Tuning an antibody Fv against an anti-sigma factor antagonist

An arginine, the middle one of three on a target helix, is the landmark of this site on a bacterial anti-sigma factor antagonist. Two aspartates lie to one side, and small residues lead into a loop on the other. All structures and binding outcomes here are computed estimates, and none has been measured.

Target: MFSMQLEPHGVVRLTGRLDASEADRAIDGLDAITGPVTLDCSNLEYISSAGLSVMLVTHRRLRAAGHALRLTNLQPRVRNVFTYAGLHRVLQIE

Starting Fv: VH: EVQLVESGGGLVKPGGSLKLSCAASGFTFSKYAMSWVRQTPEKRLEWVAMINDDGSDTYYPDSVKGRFTISRDNAKNTLYLQMSSLRSEDTAMYYCARNSPRGVFDYWGQGTLVTVSA VL: DIQMTQSPASQSASLGESVTITCLASQTIRKYLAWYQQKPGKSPQLLIYAASALFDGVPSRFSGSGSGTKFSFKISSLQAEDFVSYYCQQYMSLPLTFGGGTKLEIK

The two are predicted to dock like this:
């Protein structure tokens, strides 16, 4: 199960498991947000390679508009997935 | 009403430098990313620089990277383009453009002409 | 880099006719495609964003469609002031790139 909750000031809280079955919905949901985006990943329990692709697509789109994508509060296991994929060098992870 | 007014264009020799300015009014300048877009004599449009709202990030295509520097002064509502090592292919009308929140160029100035010629 | 191929480079038409201009992207840009109009001696002006959304104040005779890699721009019931130049532009990723332009000429 995966959900996204839009909060004030461009914050989106991610909850649950972001996998291939959720990737298109996640891209579409993030598409609705104009301006900089901060992903609060405190409740994000799992991310697949398809989920990492959501982050890259969103990053490139936001960068093309002059906006940052920031990820915060990644749980250690999920943070390790980003690191193994090398995305810590591309994305702003705090 | 949104207004963008460019200045600083002129004739310059190859290898020379020129600094363009763009005075912005009619909107909260510090809330928008800004770009420079040029139009060649052949009428082709080329994006040449973008700077985010607070000036912390800048972006360039390979054609100008290392030679052009975009900057902004949010206290003065002014966008700048410092151009150096100018080449004849840099001859163009240079437009100041506002990036909308989604990233399109929703408002453009009238342009300032830069001619690079021996 | 994403290449934008715009066609035709020029198009002749009569008042009251309709014309369609095409842009092809070298890779998917989803819906992140804008159309601009440029009158002689003036800067480009935004007409359409998100492939099909009209910018404020743009007459309804202008329309856009498409997604992915193929996009169309249509002007219905051409007016005299419409015989100017048009450009597409992708804003999916940097570098931001434009099509080569279409000059619309009156027959």
């Amino acid at each position: 199960m995966f959900s996204m909750q839009l909060e004030p000031h461009g914050v989106v809280r991610l909850t649950g498991r972001l996998d291939a079955s959720e990737a298109d919905r996640a891209i579409d949901g993030l598409d609705a947000i104009t301006g900089p985006v901060t992903l609060d990943c405190s409740n994000l329990e799992y991310i697949s390679s398809a989920g990492l692709s959501v982050m890259l697509v969103t990053h490139r789109r936001l960068r093309a508009a002059g906006h940052a994508l920031r990820l915060t509060n990644l749980q250690p296991r999920v943070r390790n997935v980003f690191t193994y994929a090398g995305l810590h060098r591309v994305l702003q992870i705090e | 009403e949104v207004q963008l007014v460019e200045s600083g264009g002129g004739l310059v020799k190859p290898g020379g430098s020129l600094k363009l300015s763009c005075a912005a009014s009619g909107f909260t300048f510090s809330k928008y990313a800004m770009s420079w877009v040029r139009q060649t004599p052949e009428k082709r449009l080329e994006w040449v620089a973008m700077i985010n709202d607070d000036g912390s990030d800048t972006y360039y295509p390979d054609s100008v990277k290392g030679r052009f520097t975009i900057s902004r002064d949010n206290a003065k509502n002014t966008l700048y383009l410092q151009m150096s090592s100018l080449r004849s292919e840099d001859t163009a009308m240079y437009y100041c453009a506002r990036n909308s929140p989604r990233g399109v160029f929703d408002y453009w100035g009238q342009g300032t002409l830069v001619t690079v010629s021996a | 880099d994403i290449q934008m191929t715009q066609s035709p480079a020029s198009q002749s038409a009569s008042l009251g006719e309709s014309v369609t201009i095409t842009c092809l992207a070298s890779q998917t840009i989803r819906k992140y495609l804008a159309w601009y109009q440029q009158k002689p001696g003036k800067s480009p002006q935004l007409l359409i964003y998100a492939a099909s959304a009209l910018f404020d104040g743009v007459p309804s005779r202008f329309s856009g469609s498409g997604s992915g890699t193929k996009f169309s721009f249509k002007i219905s019931s051409l007016q005299a002031e419409d015989f100017v130049s048009y450009y597409c532009q992708q804003y999916m990723s940097l570098p931001l790139t434009f099509g080569g332009g279409t000059k619309l000429e009156i027959k």

Numbering is sequential along each chain. Antibody residues are marked heavy or light, and the rest are the target's. That middle arginine is R61, initially held by light Y32. Each round modifies the reference, meaning the best design so far.

Round 1 is light S93F, replacing a CDR-L3 serine that just brushes R60 and A64. The predicted call is enhanced binding, so it becomes the reference. The ring lies against V57, R60 and R61, probably covering the valine and the greasy arginine stems as serine cannot.

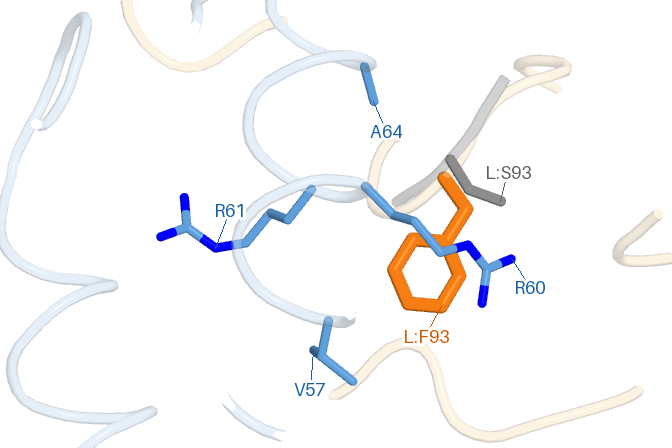
Light S93F beside V57, R60, R61 and A64, with the old side chain gray, the new one orange and target residues blue. Throughout, dashed lines are the polar contacts of just the one model drawn; the text goes by what most predictions agree on, which may be fewer bonds.

Round 2 combines heavy A33R and Y59P with light F93M and L96M. Heavy A33 grazes A65 and G66, heavy Y59 rests on R63, light F93 covers V57, R60 and R61, and light L96 skims A64. For predicted binding, the set is very harmful. No reliable complex emerges, though losing two interface rings is a plausible cause.

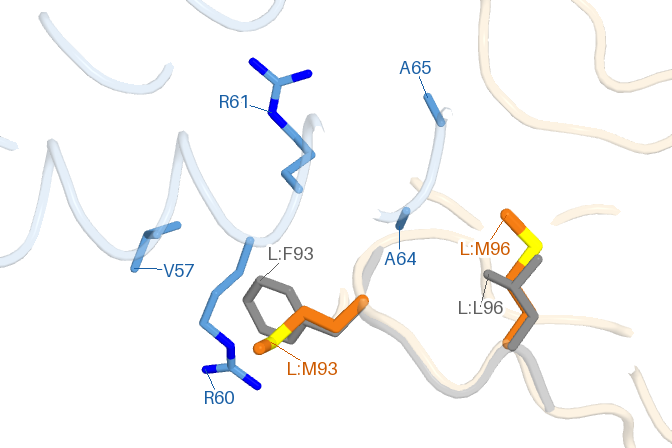
Light F93M and L96M overlaid on the reference pose near V57, R60, R61 and A64.

Round 3 makes light Y32F, L33V, M92Y and L94I. Light Y32 stacks against and hydrogen-bonds to D31 and R61, light L33 has no lasting contact, light M92 grazes the arginine helix, and light L94 meets R63 and A64. Modelled engagement improves, and all four are kept. Light F32 retains the packing without the hydrogen bonds, light Y92 settles against R61, and the other two change no contacts. More aromatic cover on R61 may help, but no mutation is isolated.

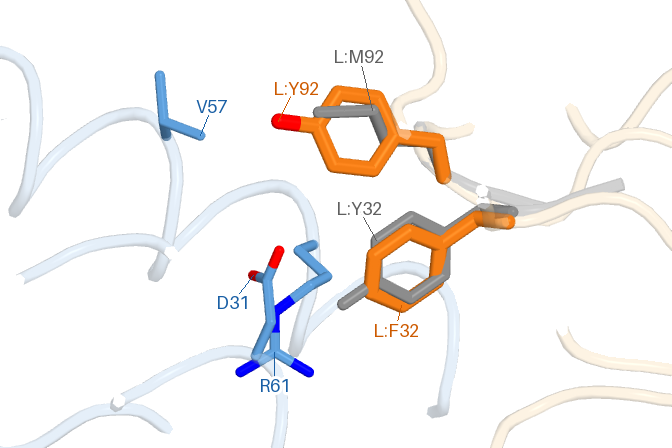
Light Y32F and M92Y with D31, V57 and R61.

Round 4 tries light R30Y, Y91D, Y92Q and F93Y. Light R30 touches I27 and salt-bridges D28 and D31, light Y91 skims A64, light Y92 meets R61, and light F93 meets R60 and R61. With these changes, recognition is expected to deteriorate sharply. The pose is uncertain, but losing the charge pairing and thinning the aromatic cluster could both hurt.

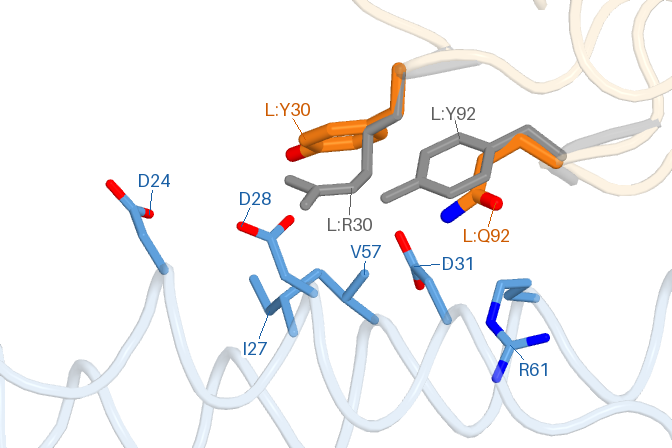
Light R30Y and Y92Q overlaid on the reference pose near D28, D31 and R61.

Round 5 is light Y92F, taking the hydroxyl off a ring that leans on R61. This seems to leave predicted affinity intact, and the reference stays. The ring adds V57, while light R30 loses its D28 salt bridge and sits near the like-charged R61. The effects may cancel.

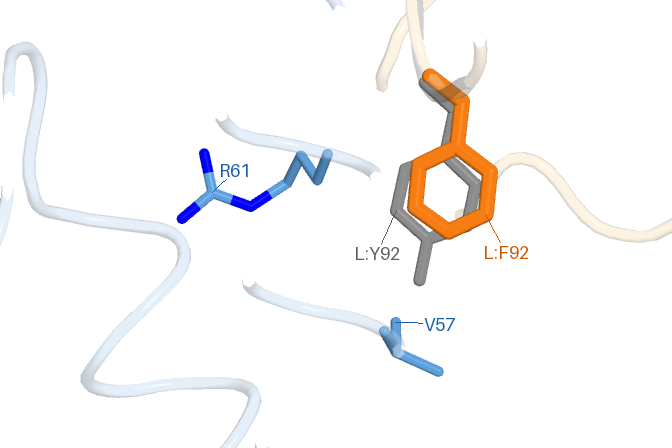
Light Y92F beside V57 and R61.

Round 6 brings heavy R102E and G103R with light R30M and I94G. Heavy R102 rests on T34, heavy G103 grazes A64 and A65, light R30 pairs with the aspartates, and light I94 covers R63 and A64. The modelled binder probably holds far less tightly. It has no trustworthy placement, and lost salt bridges, lost packing and crowding at the glycine are all suspects.

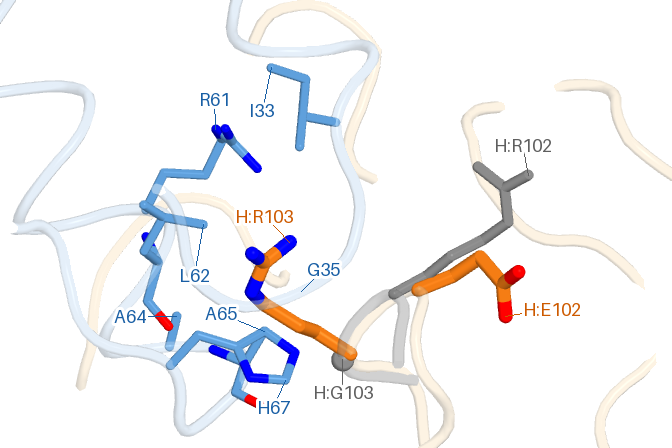
Heavy G103R and R102E overlaid on the reference pose near G35, A64, A65 and H67.

Round 7 tests heavy N52Y with light F32N and Y92W. Heavy N52 only brushes G66, light F32 lies against D31 and R61, and light Y92 also meets R61. The prediction is greatly reduced binding, with no dependable pose. Shrinking one ring beside R61 while enlarging another may spoil the fit.

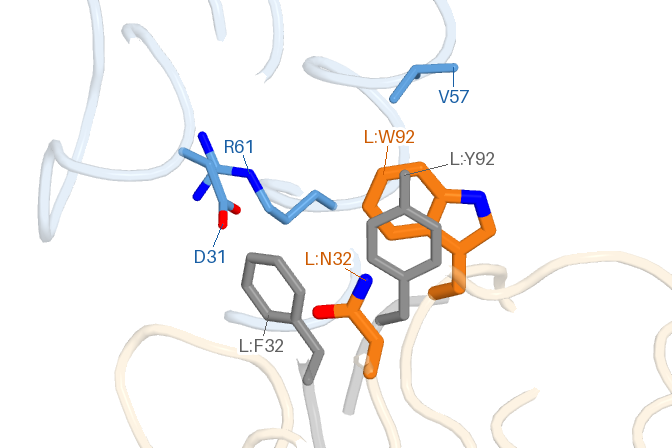
Light Y92W and F32N with D31, V57 and R61.

Round 8 is light R30M, Y92H and I94T, altering the partners of the aspartates, of R61, and of R63 and A64, respectively. In the model this is highly detrimental to binding. The Fv finds no convincing position, perhaps because a useful charge disappears as two packing residues become more polar.

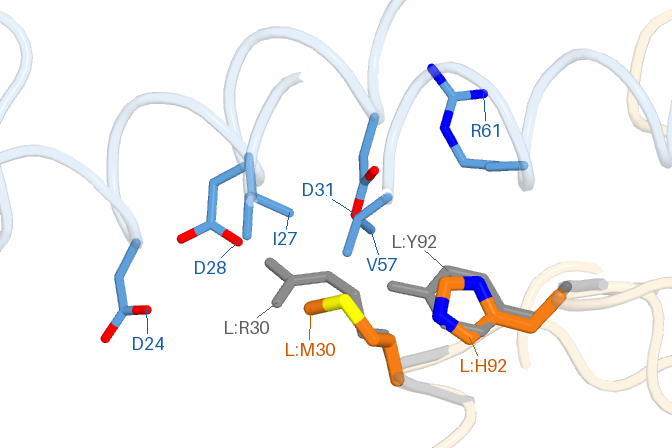
Light R30M and Y92H overlaid on the reference pose near D28, D31 and R61.

Round 9 joins heavy N99Q to light Y92F and I94L. Heavy N99, in CDR-H3, makes no persistent contact, light Y92 meets R61, and light I94 meets R63 and A64. Computed engagement rises, making this the reference. The longer heavy Q99 hydrogen-bonds to the A64 backbone, light F92 adds V57, and light L94 keeps the same partners. Light Y92F was neutral alone, so the new bond is an appealing explanation, though untested separately.

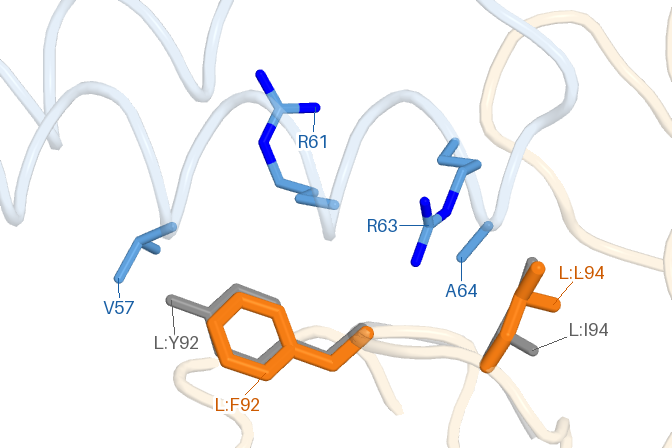
Light Y92F and I94L with V57, R61, R63 and A64.

Round 10 makes heavy Y59A with light F93E and L94Y. Heavy Y59 and light L94 flank R63, and light F93 covers V57, R60 and R61. Recognition is predicted to fall steeply, leaving no credible complex. Glutamate might look suited to arginines, but it probably cannot replace a ring's packing, and both R63 partners change too.

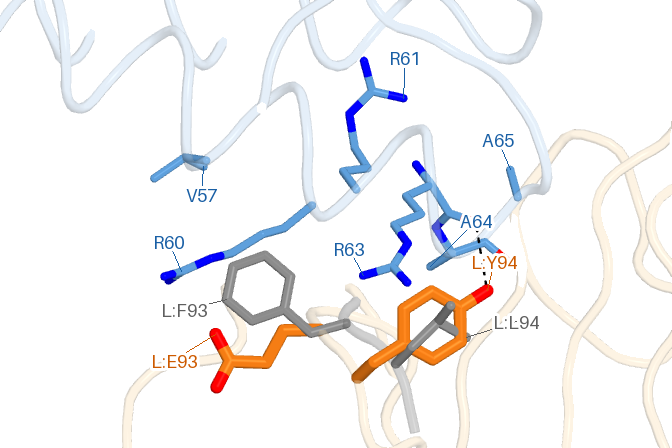
Light L94Y and F93E with V57, R60, R61, R63 and A64.

Round 11 tries heavy A33L with light Y91E and F93L. Heavy A33 grazes A65 and G66, light Y91 skims A64, and light F93 spans V57, R60 and R61. These seem to diminish predicted affinity severely. Without a firm pose, I can only suspect crowding near the loop or the loss of two rings.

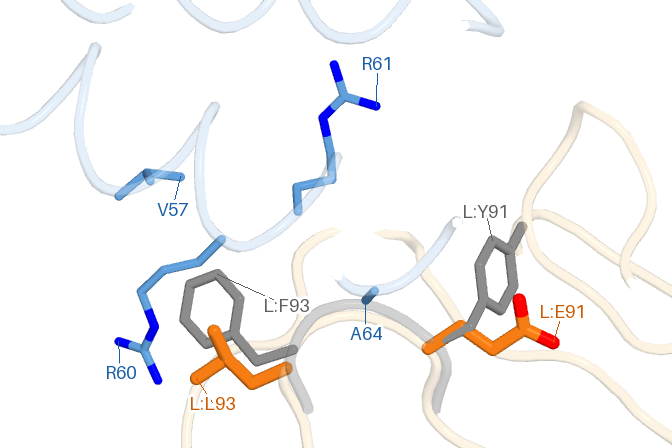
Light F93L and Y91E overlaid on the reference pose near V57, R60, R61 and A64.

Round 12 is heavy P101Q, at a CDR-H3 proline whose backbone hydrogen-bonds to H67. The model has it binding about as tightly, so it is not adopted. Glutamine keeps that bond and adds another to H67, which may merely replace a bond to water.

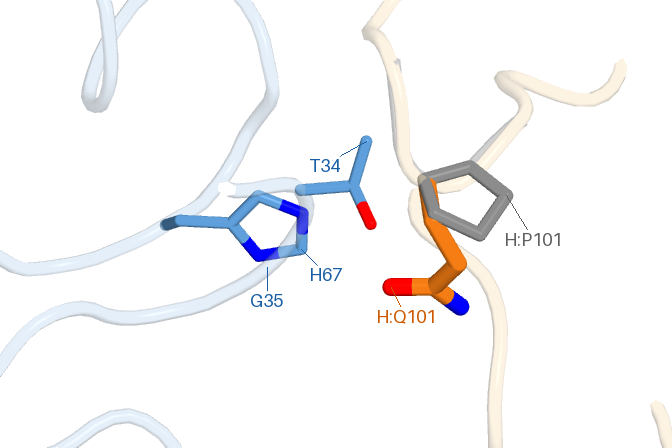
Heavy P101Q near T34, G35 and H67.

Round 13 combines heavy G103W with light R30V and F93E. Heavy G103 skims A65, light R30 meets I27 and the aspartates, and light F93 covers V57, R60 and R61. The computed verdict is much weaker binding, without a settled pose. Tryptophan may not fit, and both light mutations remove substantial contacts.

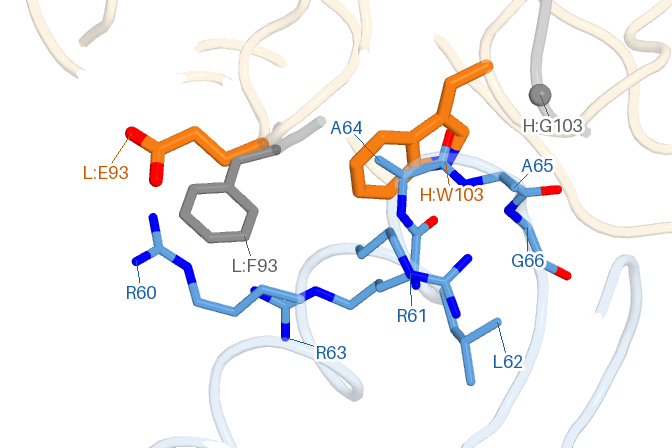
Light F93E and heavy G103W overlaid on the reference pose near R60, R61, A64 and A65.

Round 14 is light Y91F, at a ring in only glancing contact with A64. For predicted binding it is inconsequential, and the reference stands. Phenylalanine grazes A64 in the same way, suggesting the hydroxyl contributes little.

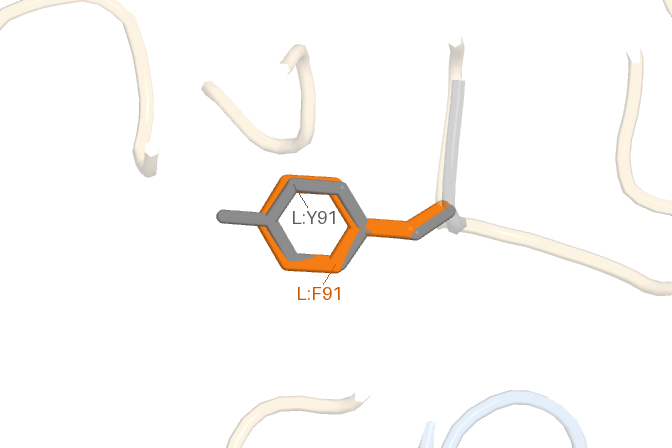
Light Y91F, with no target residue near enough to draw.

Round 15 makes heavy N52Y and Y59F with light R30K and F93Y. Heavy N52 brushes G66, heavy Y59 rests on R63, light R30 meets I27 and the aspartates, and light F93 spans V57, R60 and R61. Modelled engagement drops below the reference. Heavy Y52 gains packing along G66, H67 and A68 and a bond to the H67 backbone, heavy F59 keeps R63, and light K30 keeps the salt bridges but loses I27. Light Y93 and F92 both lose V57, light F32 slips off D31, and heavy M50 leaves A64. Gains on the loop apparently fail to repay looser helix packing.

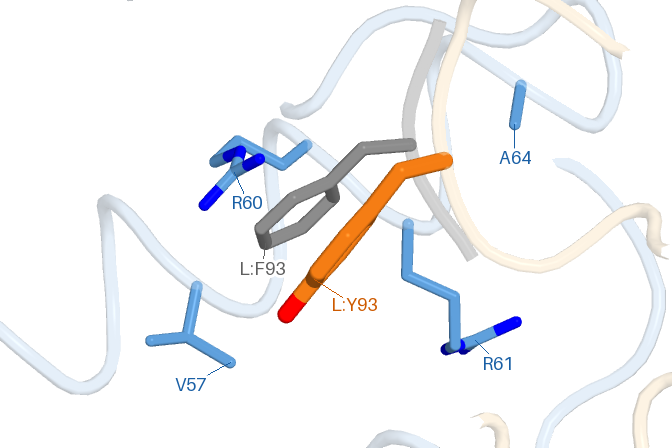
Light F93Y with V57, R60, R61 and A64.

Round 16 is light F93H alone, changing the ring over V57, R60 and R61. Recognition is expected to worsen. Histidine retains only R60, while light R30 loses D28 and approaches R61. A smaller, more polar ring likely covers this patch poorly.

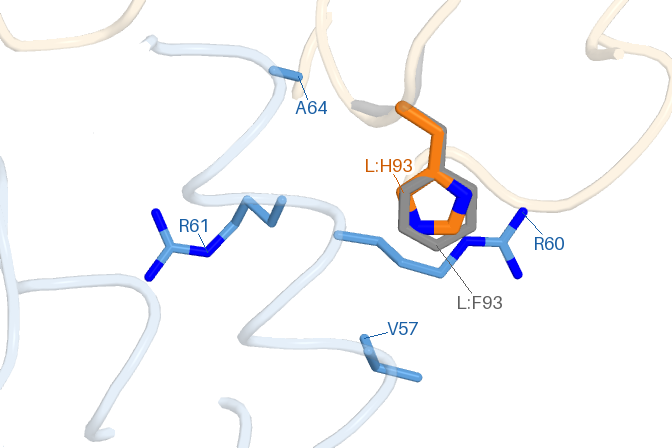
Light F93H with V57, R60, R61 and A64.

Round 17 tests heavy Y59E and G103A with light L94A. Heavy Y59 rests on R63, heavy G103 skims A65, and light L94 meets R63 and A64. Predicted affinity falls greatly. Heavy E59 and D57 both salt-bridge R63, but light A94 only grazes A64, heavy A103 has no stable contact, and heavy P101 loses its H67 bond. The charge pairs seem unable to offset those losses.

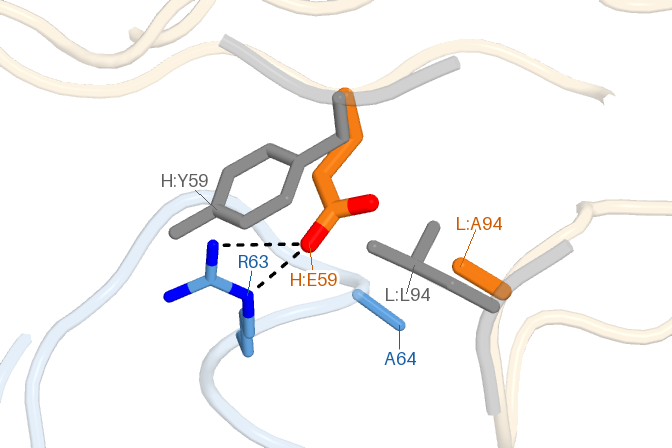
Light L94A and heavy Y59E with R63 and A64.

The best design comes from round 9 and is predicted to bind far better than the start, with a confidently modelled interface. It carries heavy N99Q and light Y32F, L33V, M92F and S93F.

Final Fv: VH: EVQLVESGGGLVKPGGSLKLSCAASGFTFSKYAMSWVRQTPEKRLEWVAMINDDGSDTYYPDSVKGRFTISRDNAKNTLYLQMSSLRSEDTAMYYCARQSPRGVFDYWGQGTLVTVSA VL: DIQMTQSPASQSASLGESVTITCLASQTIRKFVAWYQQKPGKSPQLLIYAASALFDGVPSRFSGSGSGTKFSFKISSLQAEDFVSYYCQQYFFLPLTFGGGTKLEIK

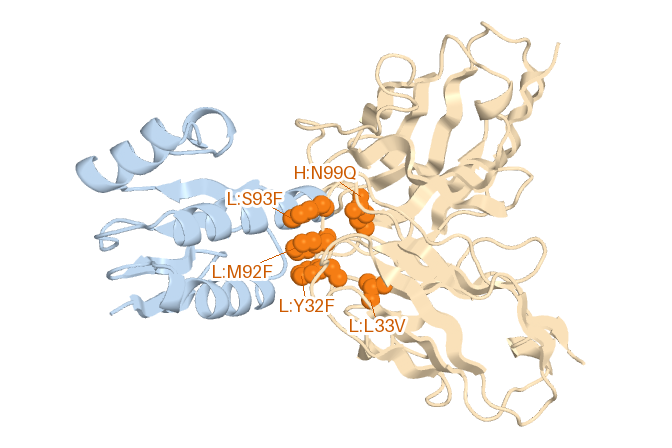
The final complex, with the target pale blue, the binder pale orange and side chains that differ from the start as orange spheres.

The predictions favor aromatic cover over V57, R60 and R61. Phenylalanine at light 93 has the clearest support, joined by phenylalanine at light 32 and phenylalanine or tyrosine at light 92. They also favor a positive charge at light 30 facing D28 and D31, with leucine or isoleucine at light 94 and a ring at heavy 59 around R63. Heavy M50 covers A64 and G66, heavy R102 meets T34, and hydrogen bonds run from heavy Q99 to the A64 backbone and from the heavy 101 backbone to H67.

Avoid histidine at light 93. On evidence from combined mutations only, also avoid swapping packing residues for acids near the arginines, removing the charge at light 30, shrinking light 94, or enlarging heavy A33 or G103.